# Mutating an antibody Fv against a thioredoxin domain-containing protein

The target is a thioredoxin domain-containing protein from Desulfurobacterium: MKRKIAISLFLAAAFIGGCGQNKTVSQKKPAVQKDSQESKKPKCAVGYNFELTTVNGKKIKLSDFKGKVVVLQFFGTFCPTCRREIPVLNKLYEEYGGKVVVIGMNTDYEGNPPPALKQFVKEEGIKYPVVVTDQKTWMNYPGYFTGSDIIPQTFFIDKNGDVCYYGVGFAPGDEARYKAAIDKLLHG

The starting Fv, numbered sequentially along each chain: VH: QVQLVQSGAEVKETGESLNISCKVSGNSFTRYWISWVRQMPGNGLEWMGRILPAASATNYRPSFQGHVTISADKSTSTAYLQWRSLKASDTAMYYCARDRNEGGFGFFLDNALAIWGQGTMVTVSS VL: EIVMTQSPLTLPVTPGAPASISCRSSQSVRIGNGNIFVDWYLQKPGQSPQLLIYLTDDRFSGVPDRFSGSGSGTDFTLKISRVEAEDVGVYYCMQSGPISDFGQGTRLEIK

Predicted structure:
């Protein structure tokens, strides 16, 4: 049983939480980096300025949110991990007094959002805008930044429209990581 | 200390299959990208691809797509590089390497290869 | 596909002298101010590669401060302020990114 032929399949699979890794390693040791980065603004990359239509028929562009932190979640309606993330994203959208915008980037549909997607938004209690992703938007976010086809993928965009952080999948403890990223982008 | 320990040297013939391994010590495996890097004799380094074990997400350099398979076993903290049918041109040293940070929550291009395995020499004769 | 081109390919240096290695990307990608970032590695004779510099100018833990990186756009430089015997080896740049590759390498030699 020592030879496992693993066929790598792309799965839209949930992350299993990083049990123990985040608890045991770097938090208890002093940082040894000679060029400390604790006060430094993260290096970021220009975000693609998509123009897409929400489930309510409103056209939105990334540039409409200049001055705010933007969180994009690429998701599918049959993705259990994506659905587990919704309560966290709702909380992030609501708790910053309008300084943070969350946008759900649906990958199941094409073109204008169909009534079925609007119904999904209502049934799942999604409080933030939801659009249908097009191929160009996909290629400029997951395609460019991660090169991965899995969902969910989450992108954290600063007040100038620059992408600074990303996540692939969603696991327990990621709410704290998301909040830390947003806080850093709000104060930088 | 995190260590990446690779399987031993291999001597194979053209057309055979091969699976080489990279075992990561400690609890620093599933949330980190693990890359494979080839170094042909007398040549430089070539990045082949990577895996994020927690998501089973992979990226391949296009020239290696379809020729090799990168996989992971989370229960043993081991990444694998696999060939279905070796060519003589697969003769090389193969390294695994782990990213500096977990796969997320930093600058998205902060993916420098900070921790390296000792290498696995693969020799393929015709 | 992005190609990283290093120069020189061989660099003989007198002990204690400065050294400079260039890395040029074939094209820019959209990141930050339109620049790319590079990482620098050293492979000493008979050893695995080791990380020196990440994100163009950030020194990795334990790397001596005589090593520094700089650059923007498509042009990047690794500098060693005072070359020591232990610095012998092959230096590689690599563009930061999810799918990237190494430059062809620069072999630093003591003359």

All structures and binding effects here are computed predictions, and none has been tested experimentally.

1. How does heavy Ala55→Leu/light Phe60→Ile bind compared with its parent, the starting Fv? Heavy Ala55 in CDR-H2 grazes target Ile150 and Val168, while light Phe60 in CDR-L2 makes no lasting contact. Predicted binding is about the same, so the parent stays. Leucine rests against Ile150 and Val168, but heavy Leu52 loses its contact with the latter, perhaps offsetting the gain.

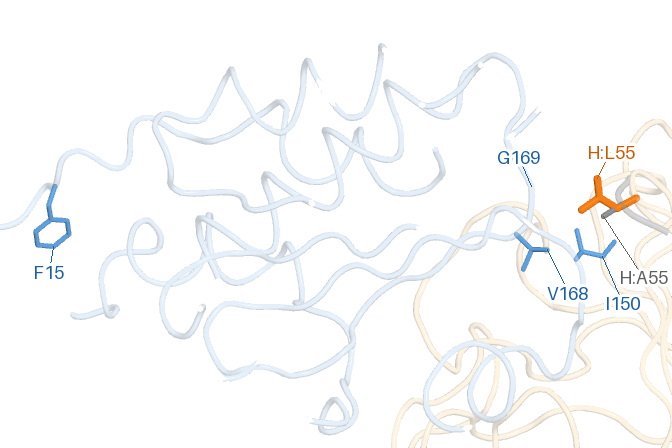
Heavy Ala55→Leu, with the old side chain gray, the new one orange, and target residues including Ile150 and Val168 blue. Dashes in these pictures mark polar contacts in a single prediction; some don't hold up in repeat predictions, and the text doesn't count them.

2. Does light Tyr54→Val cost any binding? This framework tyrosine hydrogen-bonds to target Gln33. No, binding is predicted to hold, and the parent is kept. Valine finds no regular partner, suggesting that the hydrogen bond contributes little.

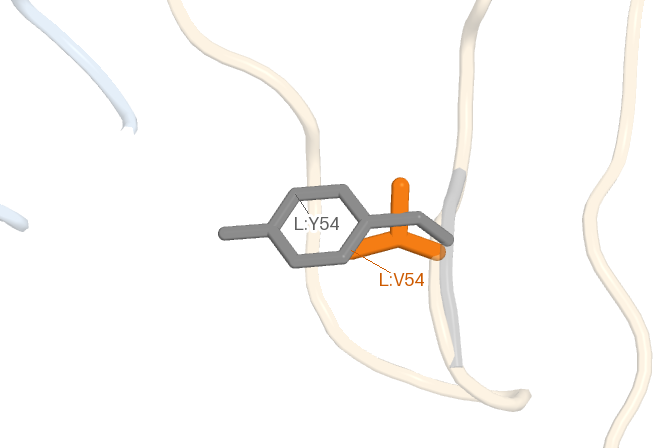
Light Tyr54→Val, with the parent overlaid on the new pose and no target residue close enough to draw.

3. Can heavy Ala55→Val/Phe107→Gly be regarded as beneficial? Ala55 lightly touches target Ile150 and Val168, and Phe107 in CDR-H3 lies against target Lys43 and Cys44. Yes, the predicted benefit is large, and this variant becomes the parent. Valine meets target Val168, while glycine only skims target Pro42, Cys164 and Tyr165. The pose shifts, bringing heavy Phe105 against target Gly167 and heavy Phe108 against Cys44. Removing a ring may let the loop settle better, though neither mutation is tested alone.

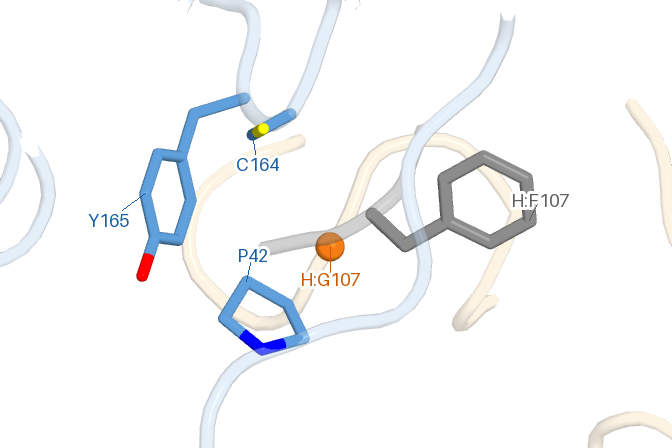
Heavy Phe107→Gly near target Pro42, Cys164 and Tyr165, with the parent overlaid on the new pose.

4. Before light Ser61→Glu goes on an order sheet, does it hurt binding? This CDR-L2 serine has no consistent contact with the target. No, it is predicted to be essentially neutral, and the parent stays. Glutamate finds no partner either, which probably explains the indifference.

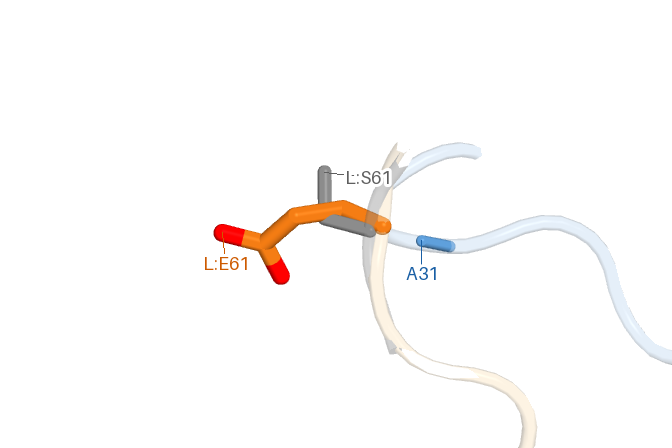
Light Ser61→Glu near target Ala31, with the parent overlaid on the new pose.

5. Suppose heavy Gly103→Trp is present: is the Fv a poorer binder? This CDR-H3 glycine just brushes target Tyr166. Yes, it is predicted to be poorer, so glycine is retained. Tryptophan covers target Tyr166, Gly167 and Val168, but heavy Phe105 leaves target Phe156 and Gly167, and heavy Val55 moves from Val168 to Ile150. The large ring seems to win its contacts by displacing its neighbors.

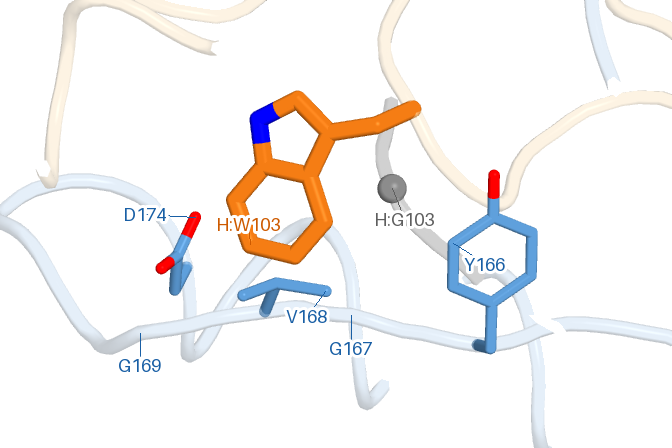
Heavy Gly103→Trp beside target Tyr166, Gly167 and Val168.

6. Is light Asp58→Gln a gain, a loss or neutral? The CDR-L2 aspartate forms salt bridges with target Lys40 and Lys43. The prediction is neutral, leaving the parent in place. Glutamine keeps no stable contact, so these charge pairs appear dispensable, as salt bridges exposed to water often are.

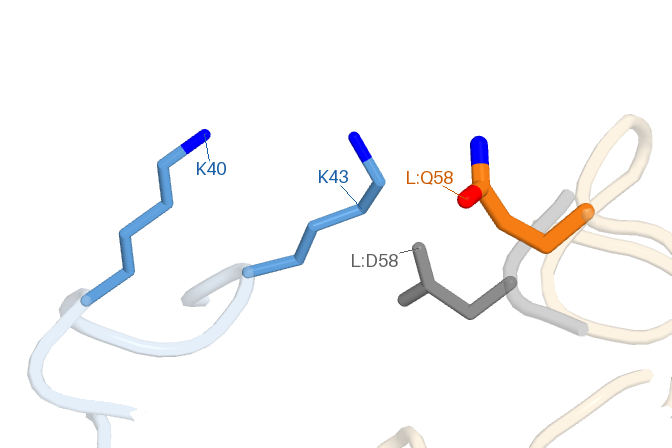
Light Asp58→Gln near target Lys40 and Lys43.

7. How does heavy Phe108→Val bind compared with the parent? The CDR-H3 phenylalanine touches target Cys44, Ala45, Tyr144, Phe145, Cys164 and Tyr166, and shares a backbone hydrogen bond with Cys164. The variant is predicted to bind more tightly and becomes the parent. Valine keeps that bond and nestles against target Phe145 and the strand from Val163 to Tyr166, while heavy Leu109 takes over Cys44 and Ala45. A compact, beta-branched residue favors an extended backbone and probably suits pairing with this strand.

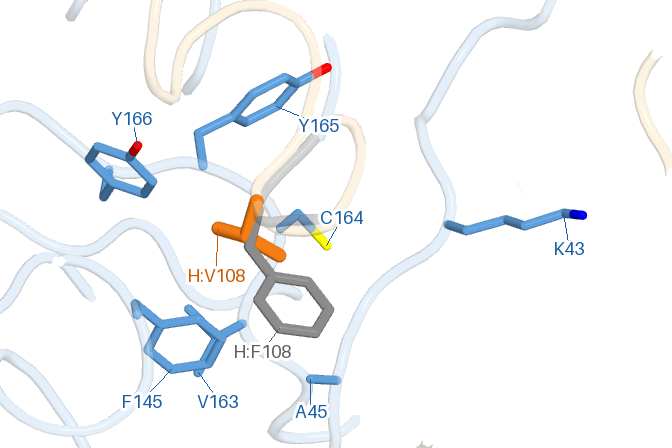
Heavy Phe108→Val against target Phe145 and the strand from Val163 to Tyr166.

8. Does light Asn33→Arg cost anything in binding? This CDR-L1 asparagine rests on target Val46. No, modeled binding holds steady, and the parent stays. Arginine pairs backbones with Val46, hydrogen-bonds to target Asn140 and leans on Tyr144, while light Asp58 loses its salt bridge to target Lys43. The contacts do not explain why these additions bring no benefit.

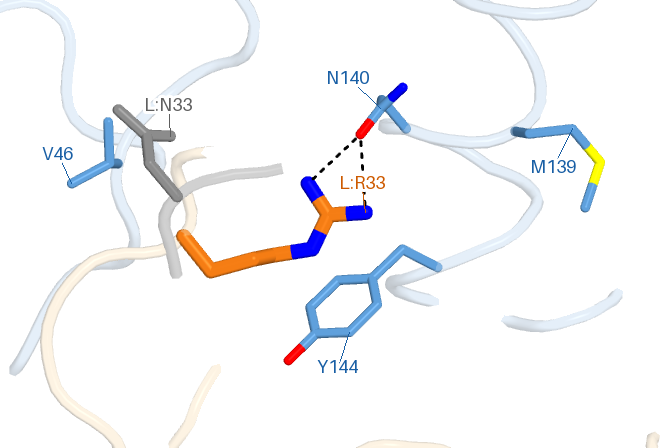
Light Asn33→Arg near target Val46, Asn140 and Tyr144, with the parent overlaid on the new pose.

9. Can heavy Phe105→Met be counted as beneficial? This CDR-H3 ring sits among target Phe156, Tyr166, Gly167, Arg177 and Tyr178. No, it is predicted to be inconsequential and is not carried forward. Methionine still reaches Phe156, Arg177 and Tyr178, suggesting that a flexible nonpolar chain can stand in for the ring.

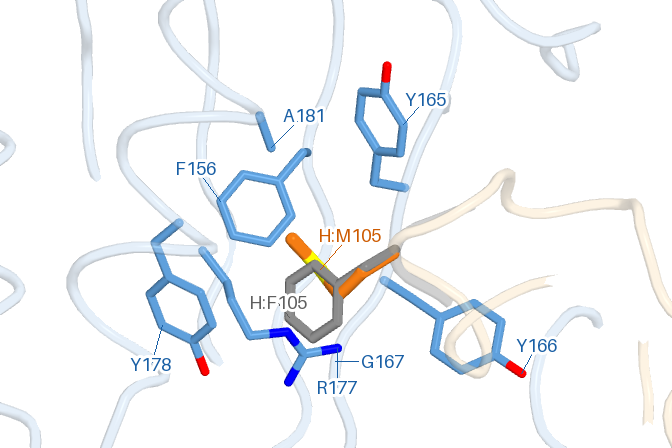
Heavy Phe105→Met among target Phe156, Arg177 and Tyr178, with the parent overlaid on the new pose.

10. Should someone ordering heavy Asp99→Pro expect it to hurt binding? The aspartate, at the start of CDR-H3, has no persistent target contact. No, it is predicted to help, and the variant becomes the parent. Proline also stays clear of the target, but the pose shifts. Heavy Phe105 pairs backbones with target Tyr166, heavy Arg31 bonds to the backbone of target Val168, and heavy Val55 reaches target Gly169, while some other contacts lapse. Proline's restricted backbone may act indirectly by holding the loop in a useful shape.

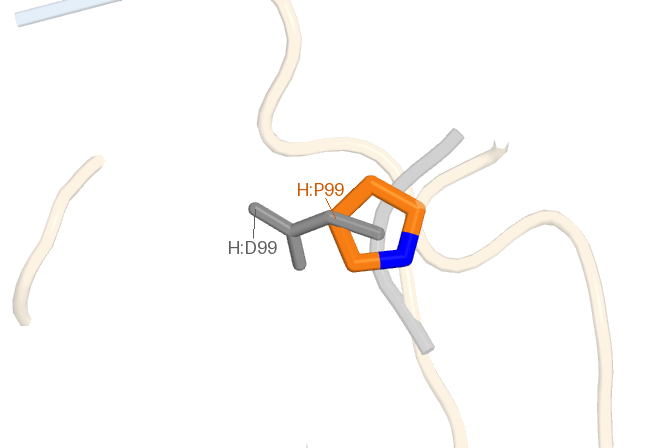
Heavy Asp99→Pro, with the parent overlaid on the new pose and no target residue close enough to draw.

11. Suppose heavy Val108→Phe restores the original ring: does that make a poorer binder? Valine contacts target Phe145 and Val163 through Tyr166, pairing backbones with Cys164. Yes, the variant is modeled as poorer, and valine stays. Phenylalanine retains only Phe145, and the backbone bonds from heavy positions 108 and 105 to the target strand disappear. Extra bulk here probably disturbs the loop's fit along the strand.

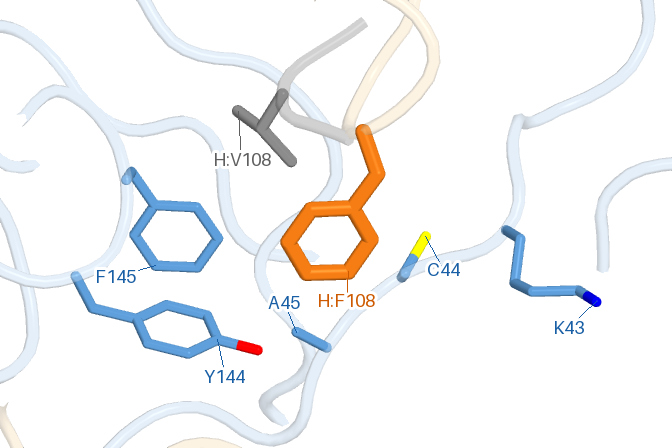
Heavy Val108→Phe near target Cys44, Tyr144 and Phe145, with the parent overlaid on the new pose.

12. Does heavy Arg50→Tyr/Asn101→Ser count as gain, loss or neutral? Arg50 in CDR-H2 hydrogen-bonds to the backbone of target Thr146, while Asn101 in CDR-H3 lacks a steady target partner. The computed result is neutral, so the parent remains. Tyrosine also bonds to that backbone and serine stays unengaged, with other contacts coming and going nearby. The bond apparently needs no positive charge.

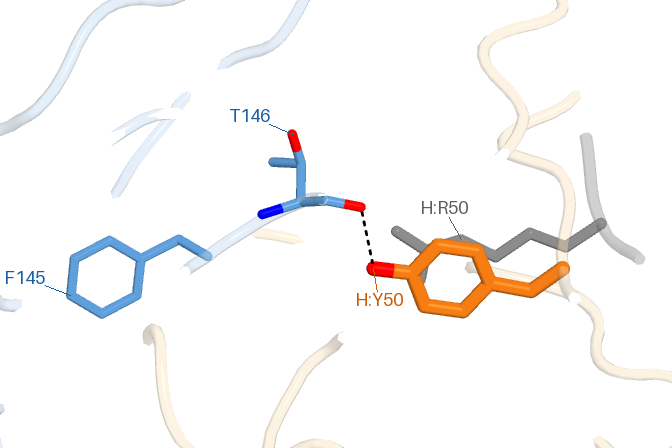
Heavy Arg50→Tyr beside target Phe145 and Thr146.

13. How does light Ile31→Leu compare with the parent? This CDR-L1 isoleucine lies against target Met139. It is expected to bind much as the parent does and is not adopted. Leucine keeps the same contact, probably because it is similar in size and equally nonpolar.

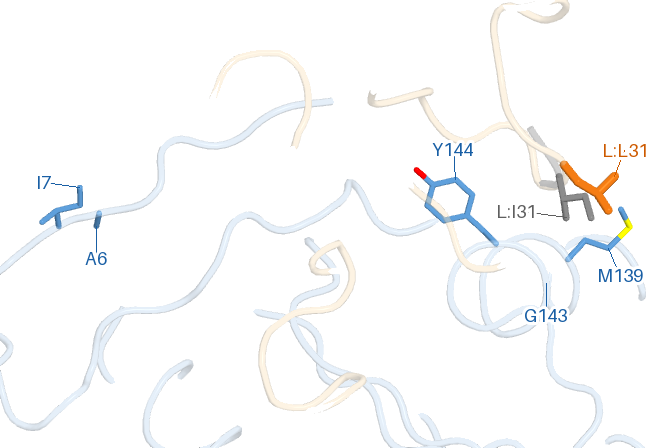
Light Ile31→Leu near target Met139, Gly143 and Tyr144.

14. Does heavy Arg31→Asp/light Gly32→Asp carry a cost in binding? Heavy Arg31 in CDR-H1 forms a salt bridge with target Asp174, bonds to the Val168 backbone and lies against Arg177. Light Gly32 in CDR-L1 grazes target Met139 and Asn140. Yes, predicted binding falls sharply, and the parent is kept. The Fv adopts a different pose, with heavy Asp31 pairing with target Arg177 and light Asp32 bonding to target Asn140. Reversing the charge near target Asp174 may be responsible, but replacing the flexible glycine could also matter.

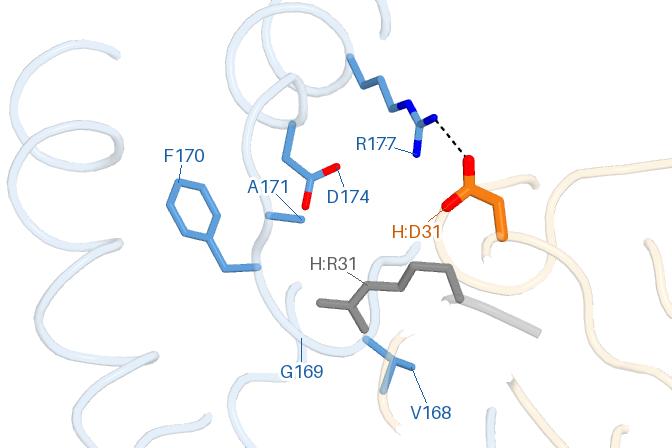
Heavy Arg31→Asp near target Val168, Asp174 and Arg177.

15. Can heavy Arg31→Tyr/Gly107→Glu be considered beneficial? Arg31 engages target Val168, Asp174 and Arg177, while Gly107 skims target Pro42, Cys164 and Tyr165. No, it is predicted to be strongly detrimental, so the parent stays. Tyrosine makes no lasting contact, and glutamate presses against Pro42 and Tyr165. Heavy Gly104 switches its backbone bond from target Tyr166 to Val168, and heavy Val55 loses its packing. The missing salt bridge, renewed bulk at heavy 107, or both could explain the drop.

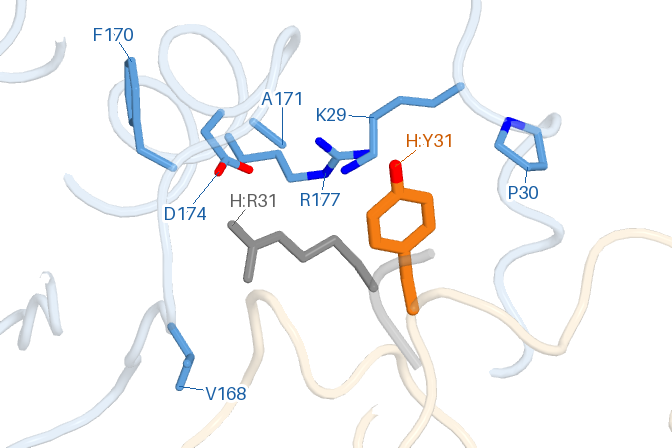
Heavy Arg31→Tyr near target Val168, Asp174 and Arg177.

16. Before heavy Phe105→Gln/light Ile31→Met is ordered, does it harm binding? Heavy Phe105 contacts target Phe156, Tyr166, Gly167, Arg177 and Tyr178, and light Ile31 touches target Met139. No, predicted binding is essentially unchanged, and the parent stands. Glutamine hydrogen-bonds to Arg177 and the Tyr166 backbone, while methionine spans target Met139 and Tyr144. Either mutation's new contacts may compensate for the lost aromatic packing.

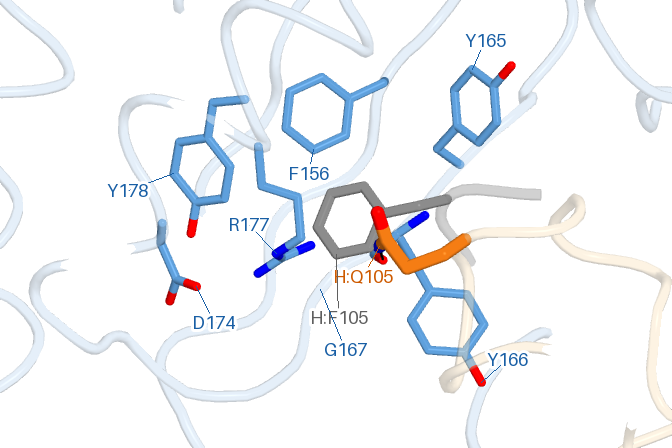
Heavy Phe105→Gln among target Phe156, Tyr166, Arg177 and Tyr178.

The best design overall is variant 10, which carries heavy Ala55→Val/Asp99→Pro/Phe107→Gly/Phe108→Val and is predicted to bind far better than the starting Fv: VH: QVQLVQSGAEVKETGESLNISCKVSGNSFTRYWISWVRQMPGNGLEWMGRILPAVSATNYRPSFQGHVTISADKSTSTAYLQWRSLKASDTAMYYCARPRNEGGFGGVLDNALAIWGQGTMVTVSS VL: EIVMTQSPLTLPVTPGAPASISCRSSQSVRIGNGNIFVDWYLQKPGQSPQLLIYLTDDRFSGVPDRFSGSGSGTDFTLKISRVEAEDVGVYYCMQSGPISDFGQGTRLEIK

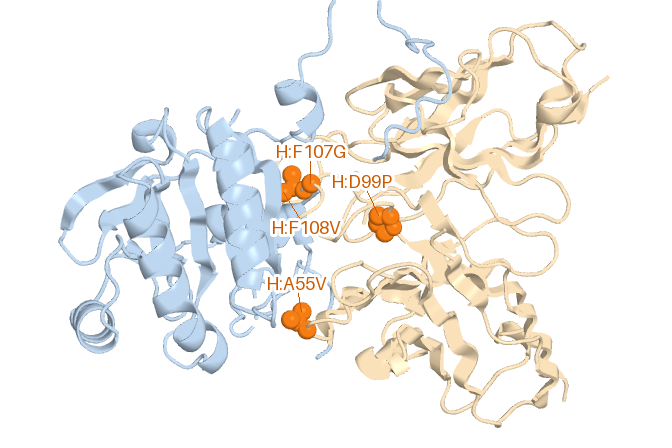
The final complex, with the target pale blue, the Fv pale orange and side chains that differ from the start as orange spheres.

What does this target want from a binder? The predictions favor a CDR-H3 that runs along the target strand from Val163 to Val168, pairing backbones with Cys164 and Tyr166. The clearest preferences are compact valine over phenylalanine at heavy 108 and proline over aspartate at heavy 99. Valine at heavy 55 and glycine at heavy 107 are favored as a pair. Arginine at heavy 31, facing target Asp174, looks worth keeping, though it is only ever replaced alongside another mutation.

Heavy 105 fills the site by target Phe156, Arg177 and Tyr178 about equally well as phenylalanine or methionine, and glutamine is tolerated there alongside light Met31. No variant confined to the light chain makes a clear predicted difference. The predictions argue against large rings at heavy 103 and 108, and against replacing heavy Arg31 while putting an acidic residue in place of heavy Gly107 or light Gly32.